# Mutating an antibody Fv against an Actinomycetota cyclase

The target was a cyclase from Actinomycetota, or possibly one domain of it: MAFILGIFDTKDYETWKQMFDSDPAGRKEAATRHRVFRGVDNPNEVFVSVEFPSVEAAETFRERLLASGALANVTVEKEPTLAELVDETSY

The starting binder was an antibody Fv: VH: EVQLEESGGGLVTPGGSLRLSCAASGYSLRNAFLSWVRQTPEKRLEWVAFIIRRGSFTSYPDTVKGRFTISRDDAKNTLYLQMSSLQSEDTAMYYCTRVYNGGMDYWGRGTTLTVSS VL: QAVVTQESALTTSPGETVTLTCRSSTGAVTIGYFPNWVQEKPDHLFTGLIGATSNRAAGVPVRFSGSLIGGKAALTITGAQTEDEAIYFCALGSGFRTVFGGGTKLTVL

Backbone model:
């Protein structure tokens, strides 16, 4: 399984979340799970993880996200980056 | 300066096929998200096709899905629209556009398709 | 499917501020609709003005601005000029599923 990971300074989290929930890149149709984290010291900083069943699905989603203009109104701290899960443990 | 130039339009009878081309100059298309938009004789704009970089994803509205195919040849810096099963409702001026920052910033001058008996 | 509605025509004068609006049949327009604006001048000269609600395209005069007002997307021309006489189209949606409004003819007298 593959992931798209990104870090953004949203400047206004509530406005960004409204845009995120509108699903500009077709996340609901392509992804299996997402997580959004807010920075404790900067609540406008978001850490986004989106999980996909394949690398191809993740890459297609990333391209649609970049084309959508969803990132035009944030500061991109980490551009959406393809990643794979290699370790996971519950404590 | 970025320029987009469409070509290949013409007169086609219903049921016919035609391929449009869009050549770019002053900009490498390989980094671009690209679209075809048409303006009908009633002056309405309709999006008809979209393609991502490298071409692994395309999308179409239901009105043309299955009849139109967008493709790109980044080595030739050219975008294509293959159209088949053409109908009179497909008569329009066809434009290629660059999709950038949530809008369509560059447009060509258009090429005319007329579907008539 | 969604219907995007714009004023059919507006008239303004040089130096005045005019606002064009763009409404969706599906509800209030938010930044998640990715409202964007395109200008058509004679003869078939199309230029993108605004993307993603408010992002002015390169080379577009600063008198053009985009915003959301009262549940609609808005294009504001502050200090209209005679060359701004054109048809303005609003489009809603991300790049792979875009719907255009019917266009607003702006006359500058």
């Amino acid at each position: 399984m593959a992931f798209i990971l990104g870090i953004f300074d949203t400047k206004d989290y509530e406005t960004w979340k409204q845009m995120f929930d509108s699903d500009p890149a077709g996340r609901k149709e392509a992804a299996t799970r997402h997580r959004v984290f807010r920075g404790v010291d900067n609540p406008n900083e978001v850490f986004v993880s989106v999980e996909f069943p394949s690398v191809e699905a993740a890459e297609t989603f990333r391209e649609r996200l970049l084309a959508s203009g969803a990132l035009a109104n944030v500061t991109v701290e980490k551009e959406p980056t393809l990643a794979e899960l290699v370790d996971e443990t519950s404590y | 300066e970025v320029q987009l130039e469409e070509s290949g339009g013409g007169l086609v009878t219903p049921g016919g096929s035609l391929r449009l081309s869009c050549a770019a100059s002053g900009y490498s298309l390989r980094n671009a998200f690209l679209s075809w938009v048409r303006q009908t004789p009633e002056k309405r704009l309709e999006w008809v096709a979209f393609i991502i970089r490298r071409g692994s994803f395309t999308s179409y509205p239901d009105t043309v899905k299955g009849r139109f195919t967008i493709s790109r040849d980044d080595a030739k810096n050219t975008l294509y629209l293959q159209m088949s099963s053409l109908q009179s409702e497909d008569t329009a001026m066809y434009y290629c556009t660059r999709v950038y920052n949530g809008g369509m910033d560059y447009w060509g001058r258009g090429t005319t398709l007329t579907v008539s008996s | 499917q969604a219907v995007v509605t714009q004023e059919s025509a507006l008239t303004t004068s040089p130096g005045e501020t005019v606002t064009l609006t763009c409404r969706s049949s599906t509800g209030a327009v938010t930044i998640g609709y990715f409202p964007n604006w395109v200008q058509e001048k004679p003869d078939h000269l199309f230029t993108g003005l605004i993307g993603a609600t408010s992002n002015r395209a390169a080379g577009v005069p600063v008198r053009f601005s985009g915003s959301l007002i009262g549940g609609k997307a808005a294009l504001t021309i502050t200090g209209a000029q005679t060359e701004d006489e054109a048809i303005y189209f609003c489009a809603l949606g991300s790049g792979f599923r875009t719907v255009f409004g019917g266009g607003t003819k702006l006359t500058v007298l």

Antibody residues carry the prefix H: (heavy chain) or L: (light chain), and target residues have none. Numbering runs sequentially along each chain. All structures and binding outcomes were computed rather than measured.

The site comprised two helical stretches and nearby loops. The heavy chain lay against the helix bearing T60, E63, R64, L66 and A67, with a salt bridge from H:R53 to E63. The light chain covered T15, M19 and S22 on the other helix, the loop from D23 to A25, and the region from S68 to N73. Each mutant was made from, and compared with, the best design so far, called the baseline.

## G to A at position H:102

Against the starting design, alanine at H:102 had the advantage in predicted binding. The glycine in CDR-H3 had only grazed A67, S68 and G69. Alanine packed against S68, and its backbone hydrogen-bonded to those of A67 and S68. The methyl group probably filled a small gap while steadying the loop. This mutant became the baseline.

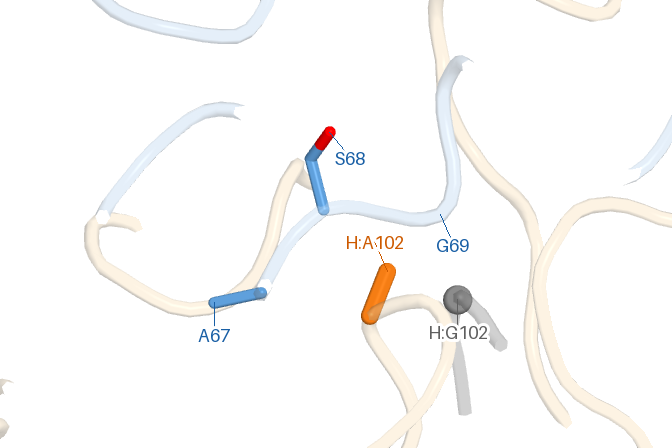
G to A at H:102 beside A67, S68 and G69, with the old residue gray, the new one orange and the target blue. Dashes in these pictures mark polar contacts in a single prediction; a bond that most other predictions lack is treated as absent in the text.

## G to T at position L:93

The L:T93 mutant showed improved predicted binding and was carried forward. Neither residue at this CDR-L3 position touched the target consistently, so the effect was presumably indirect, perhaps through loop shape. Contacts formed between H:I52 and R64 and between H:N101 and A72, and H:S56 hydrogen-bonded to T60. Others disappeared, including the backbone bond from H:A102 to A67.

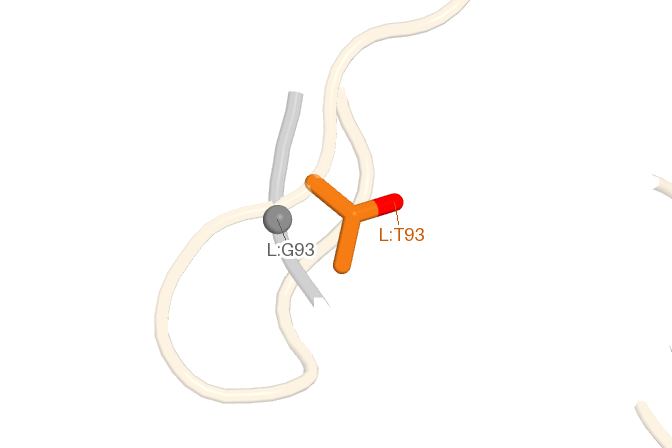
G to T at L:93, with no target residue near enough to draw.

## F to Y at position H:50

Swapping in tyrosine at H:50 was predicted to leave the antibody a weaker binder. The CDR-H2 phenylalanine had rested against A67, whereas tyrosine hardly reached it. An alanine side chain offers a hydroxyl no hydrogen-bond partner, which may explain the preference for a plain ring. The baseline stood.

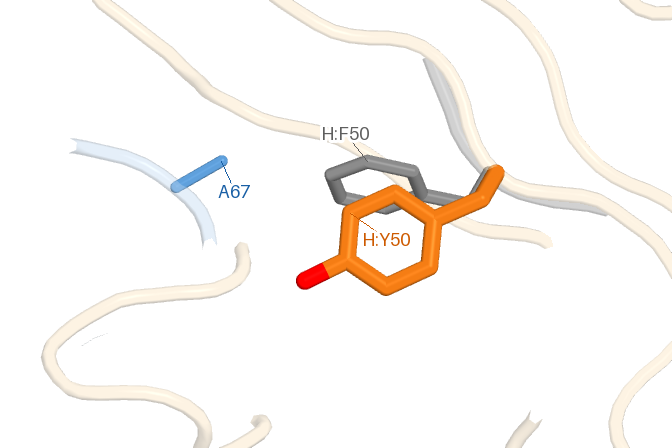
F to Y at H:50, next to A67.

## F to Y at position L:34

With tyrosine at L:34, the predicted advantage went to the baseline by a wide margin. In CDR-L1, phenylalanine had lain among M19, P24, S68, G69 and A70. Tyrosine lost M19 and S68, while L:I31 left T15 and L:A52 lost its backbone hydrogen bond to N73. The hydroxyl probably fitted poorly in these largely nonpolar surroundings. The mutation was dropped.

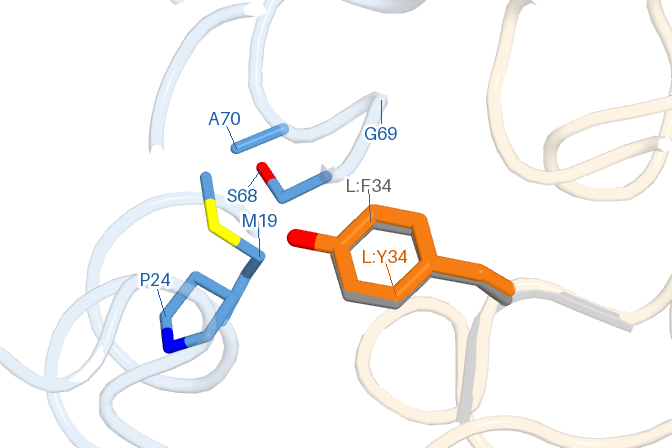
F to Y at L:34 among M19, P24, S68, G69 and A70.

## I to V at position L:31

The L:V31 mutant bound better in the prediction and became the baseline. Although a carbon smaller, valine kept isoleucine's packing against T15 and M19 and added Q18. Neighbouring L:T30 also reached Q18, L:N55 hydrogen-bonded to the A72 backbone, and L:F96 met A67, though H:S56 lost its bond to T60. The shorter side chain may have let CDR-L1 settle closer to the helix.

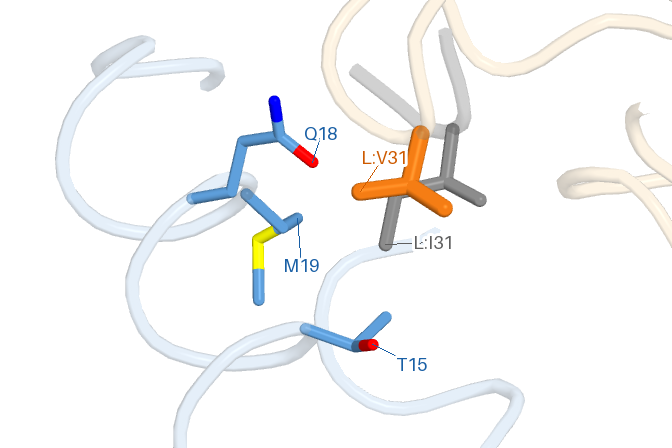
I to V at L:31, with T15, Q18 and M19.

## F to V at position L:34

Putting valine at L:34 weakened predicted binding. The baseline's ring contacted M19, P24, G69 and A70, but valine merely brushed P24 and S68, and nearby L:T30 and L:V31 lost Q18 and T15, respectively. Valine is hydrophobic but was apparently too short for this space. Phenylalanine stayed.

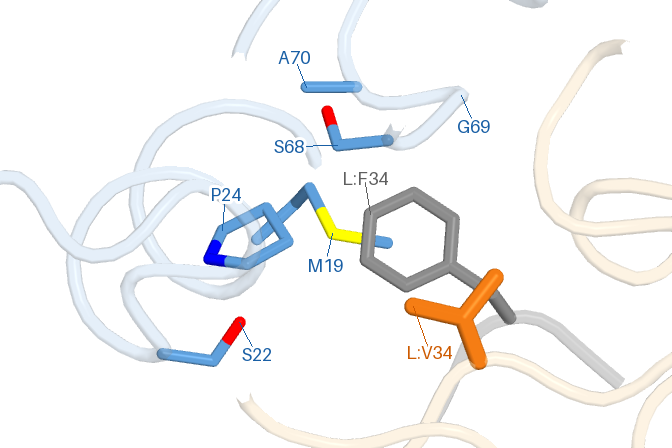
F to V at L:34, with M19, S22, P24 and S68 to A70.

## I to T at position H:52, R to Y at H:53 and F to V at L:34

Against the combination of H:T52, H:Y53 and L:V34, the baseline held a large predicted advantage and was retained. The mutant could not be placed reliably on the target, so its contacts were unknown. The replaced residues had supplied packing against E63 and R64, a salt bridge to E63, and the ring beside M19. Valine alone had already been unfavorable, but the larger loss could not be assigned to any one mutation.

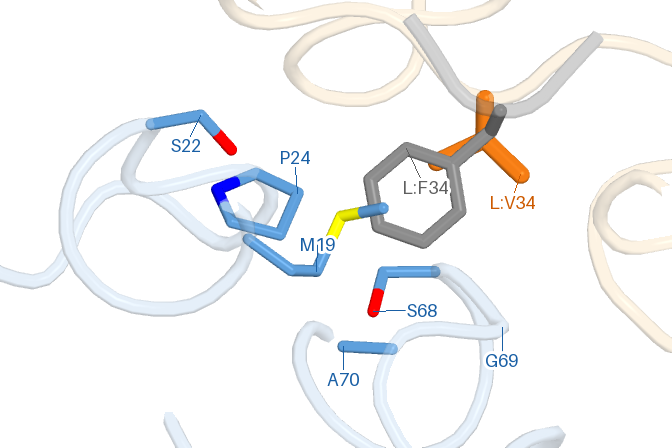
The F to V mutation at L:34 from this combination, near M19, P24 and S68 to A70.

## N to W at position H:101

The H:W101 mutant showed reduced predicted binding and was set aside. Asparagine in CDR-H3 had touched A72, and tryptophan covered L71 as well. The heavy chain gained contacts with E63 and T60, but L:V31 lost Q18 and L:F96 lost A67. The bulky ring may have shifted the antibody at the light chain's expense.

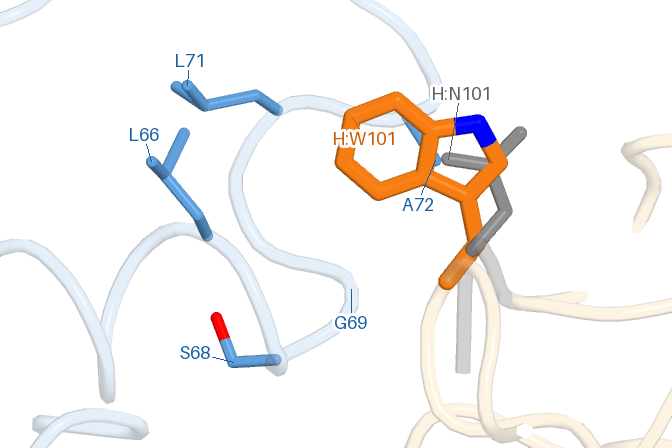
N to W at H:101, with L66, S68, G69, L71 and A72.

## A to M at position L:52

Introducing methionine at L:52 was predicted to make a much weaker binder. The CDR-L2 alanine had formed a backbone hydrogen bond to N73. Methionine instead packed against M19, G69 and A72, while CDR-L1 contacts with T15 and Q18 vanished. A small residue here probably allowed the backbone to approach closely. Alanine was kept.

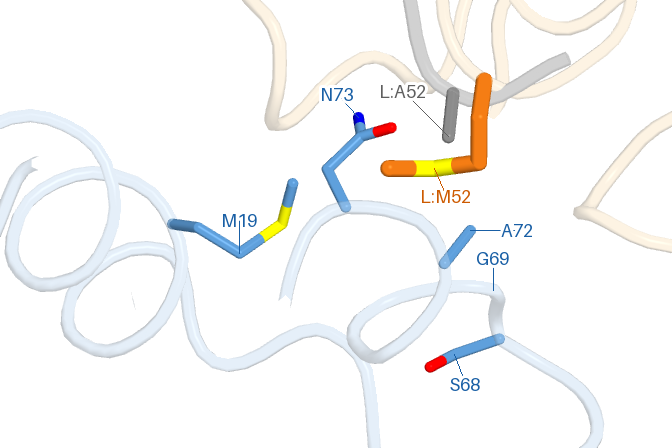
A to M at L:52, with M19, S68, G69, A72 and N73.

## F to Y at position H:33, R to E at H:54 and F to L at L:34

Between the mutant carrying H:Y33, H:E54 and L:L34 and the baseline, the prediction strongly favored the baseline. The antibody sat differently on the target. Position H:33 moved from L66 and A67 to G69, L71 and A72, and L:34 moved to A25, A67 and S68. Where H:R54 had formed a salt bridge with E63, glutamate lay near the like-charged E79. Charge reversal was a plausible cause, but it was not tested alone. The combination was discarded.

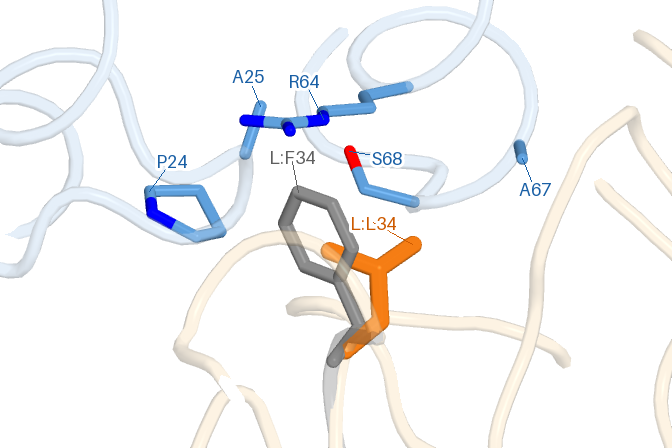
F to L at L:34 near P24, A25, R64, A67 and S68, with the baseline overlaid on the mutant's pose.

## F to T at position L:96

The L:T96 mutant showed greatly reduced predicted binding. The CDR-L3 phenylalanine had bridged A25 in the loop and R64, A67 and S68 on the helix. Threonine touched E63 and A67 in an altered binding orientation, suggesting that the broad ring had helped to position the antibody. The baseline was unchanged.

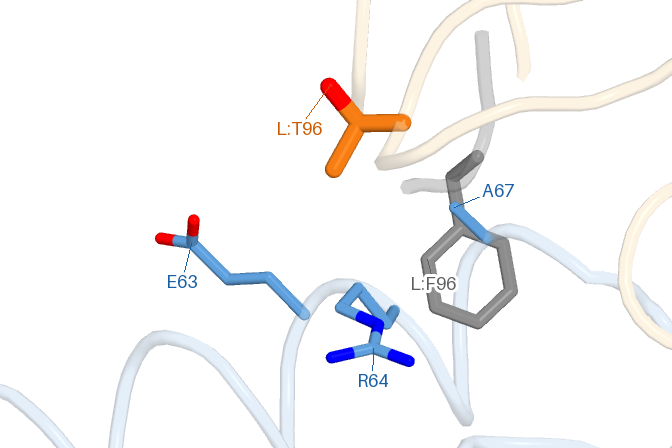
F to T at L:96 near E63, R64 and A67, with the baseline overlaid on the mutant's pose.

## S to T at position H:56

Swapping in threonine at H:56 left predicted binding about equally good. Both residues made only glancing contact with T60 from CDR-H2, so the extra methyl group appeared neither to fill a gap nor to obstruct anything. Serine remained.

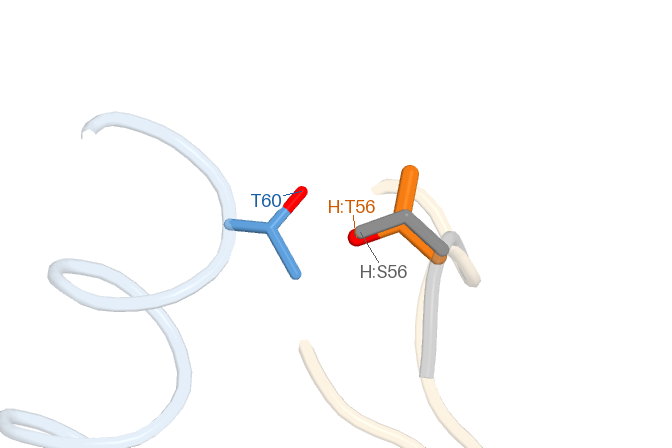
S to T at H:56, beside T60.

## F to L at position L:34

Leucine alone at L:34 roughly tied with the baseline in predicted binding. It gave up P24, G69 and A70 but still packed against M19, which both tyrosine and valine had lost. Reaching that methionine with a nonpolar side chain therefore seemed more important than aromaticity. The baseline kept phenylalanine.

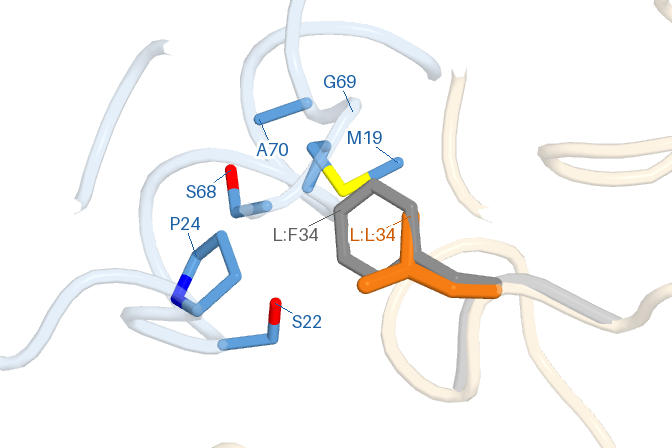
F to L at L:34 among M19, S22, P24 and S68 to A70.

## F to H at position H:57

The H:H57 mutant bound far less well in the prediction and was not kept. The CDR-H2 phenylalanine had lain against R64, whereas histidine only skimmed T60. Arginine's long side chain and flat, charged tip pair well with a phenyl ring, and the smaller, more polar histidine was probably a poor substitute.

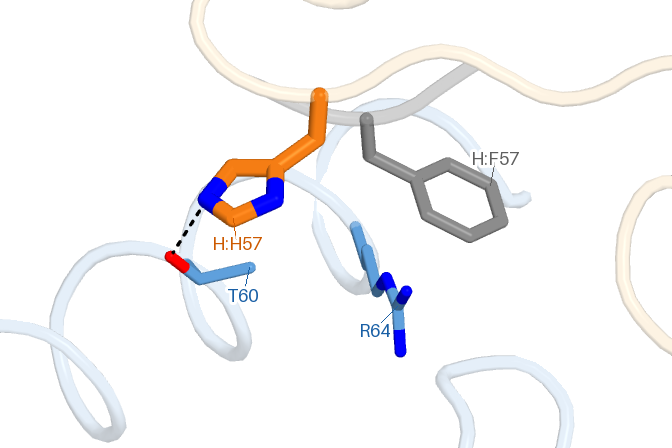
F to H at H:57, with T60 and R64.

## R to P at position H:53

Placing proline at H:53 was predicted to leave a far weaker binder. Arginine had both packed against E63 and paired with its charge, and no dependable complex emerged for the mutant. Proline removes the charge and restricts the backbone, so either effect could have disrupted CDR-H2. Arginine was retained.

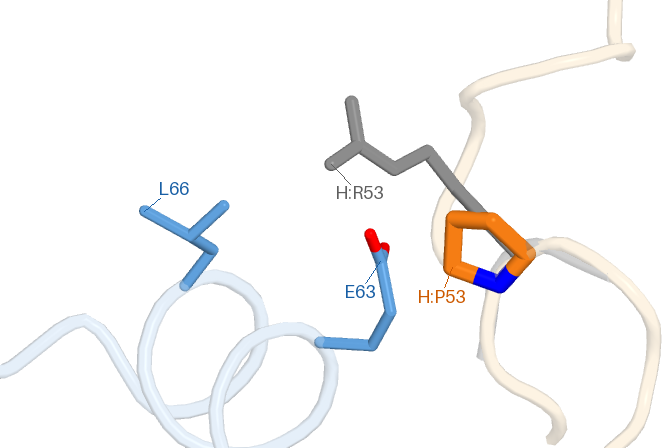
R to P at H:53 near E63 and L66, with the mutant overlaid on the baseline's pose.

## S to P at position H:28, S to N at L:94 and G to Q at L:95

Together, H:P28, L:N94 and L:Q95 gave the mutant the predicted advantage over the baseline. None of the replaced residues had made a persistent target contact in that baseline. In CDR-L3, L:N94 now hydrogen-bonded to the side chain and backbone of S22. L:Q95 bonded to the D23 backbone, made a backbone-to-backbone bond with P24, and packed against P24 and G26. H:S56 regained its bond to T60, while H:P28 in CDR-H1 made no lasting contact.

Amide side chains suit the exposed backbone of a loop, which offered a likely explanation, although no mutation was tested separately. All three were carried forward.

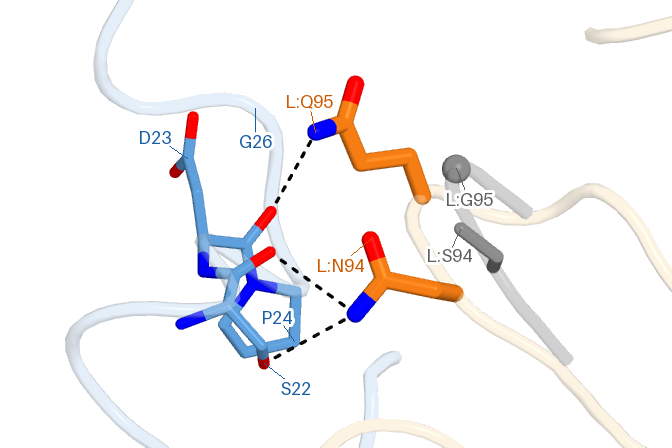
S to N at L:94 and G to Q at L:95, with S22, D23, P24 and G26.

## I to S at position H:52

The H:S52 mutant showed reduced predicted binding and was dropped. Isoleucine had packed against E63 and R64, and serine held neither. H:R53 also lost its packing against E63, and the hydrogen bonds from H:S56 to T60 and from L:N94 to the S22 backbone disappeared. Isoleucine probably covered the nonpolar stems of the charged target residues while supporting its CDR-H2 neighbours.

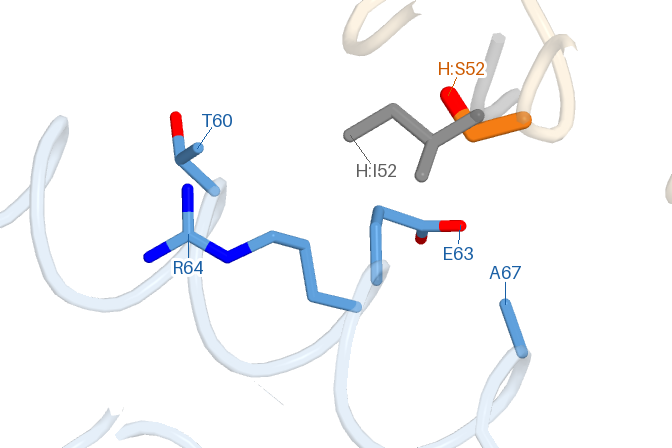
I to S at H:52, with T60, E63, R64 and A67.

## The final design and what the target favored

The best design combined G to A at H:102, G to T at L:93, I to V at L:31, S to P at H:28, S to N at L:94 and G to Q at L:95. Its modelled interface was confident, and its predicted binding was far better than at the start.

Its sequence was: VH: EVQLEESGGGLVTPGGSLRLSCAASGYPLRNAFLSWVRQTPEKRLEWVAFIIRRGSFTSYPDTVKGRFTISRDDAKNTLYLQMSSLQSEDTAMYYCTRVYNAGMDYWGRGTTLTVSS VL: QAVVTQESALTTSPGETVTLTCRSSTGAVTVGYFPNWVQEKPDHLFTGLIGATSNRAAGVPVRFSGSLIGGKAALTITGAQTEDEAIYFCALTNQFRTVFGGGTKLTVL

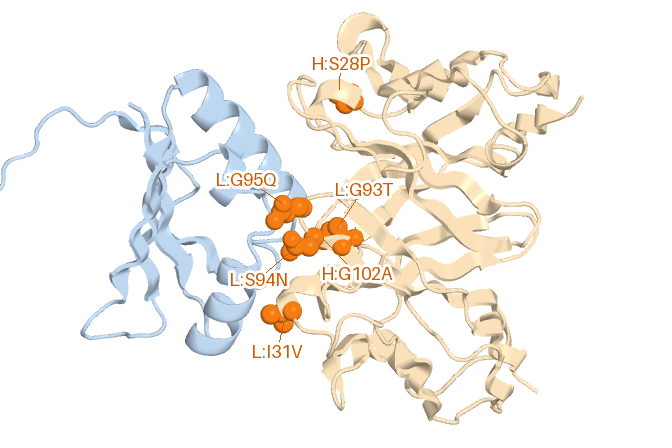
The final complex, with the target pale blue, the antibody pale orange and the mutated side chains as orange spheres.

Along the helix from T60 to S68, the predictions favored plain aromatic rings at H:50, H:57 and L:96 and a hydrophobic side chain at H:52, gathered around R64 and A67. H:F33 added packing, and H:R53 and H:R54 supplied positive charge opposite E63, although H:33 and H:54 were never varied alone.

Around M19, they favored compact valine at L:31, phenylalanine or leucine at L:34, and a small residue at L:52. Amides at L:94 and L:95, introduced together with H:P28, suited the stretch from S22 to G26. Alanine at H:102 and threonine at L:93 were each preferred to glycine.

The predictions argued against adding hydroxyls to the rings at H:50 and L:34, adding bulk at L:52 or H:101, shortening L:34 to valine, placing proline at H:53, and using smaller polar residues at H:52, H:57 or L:96.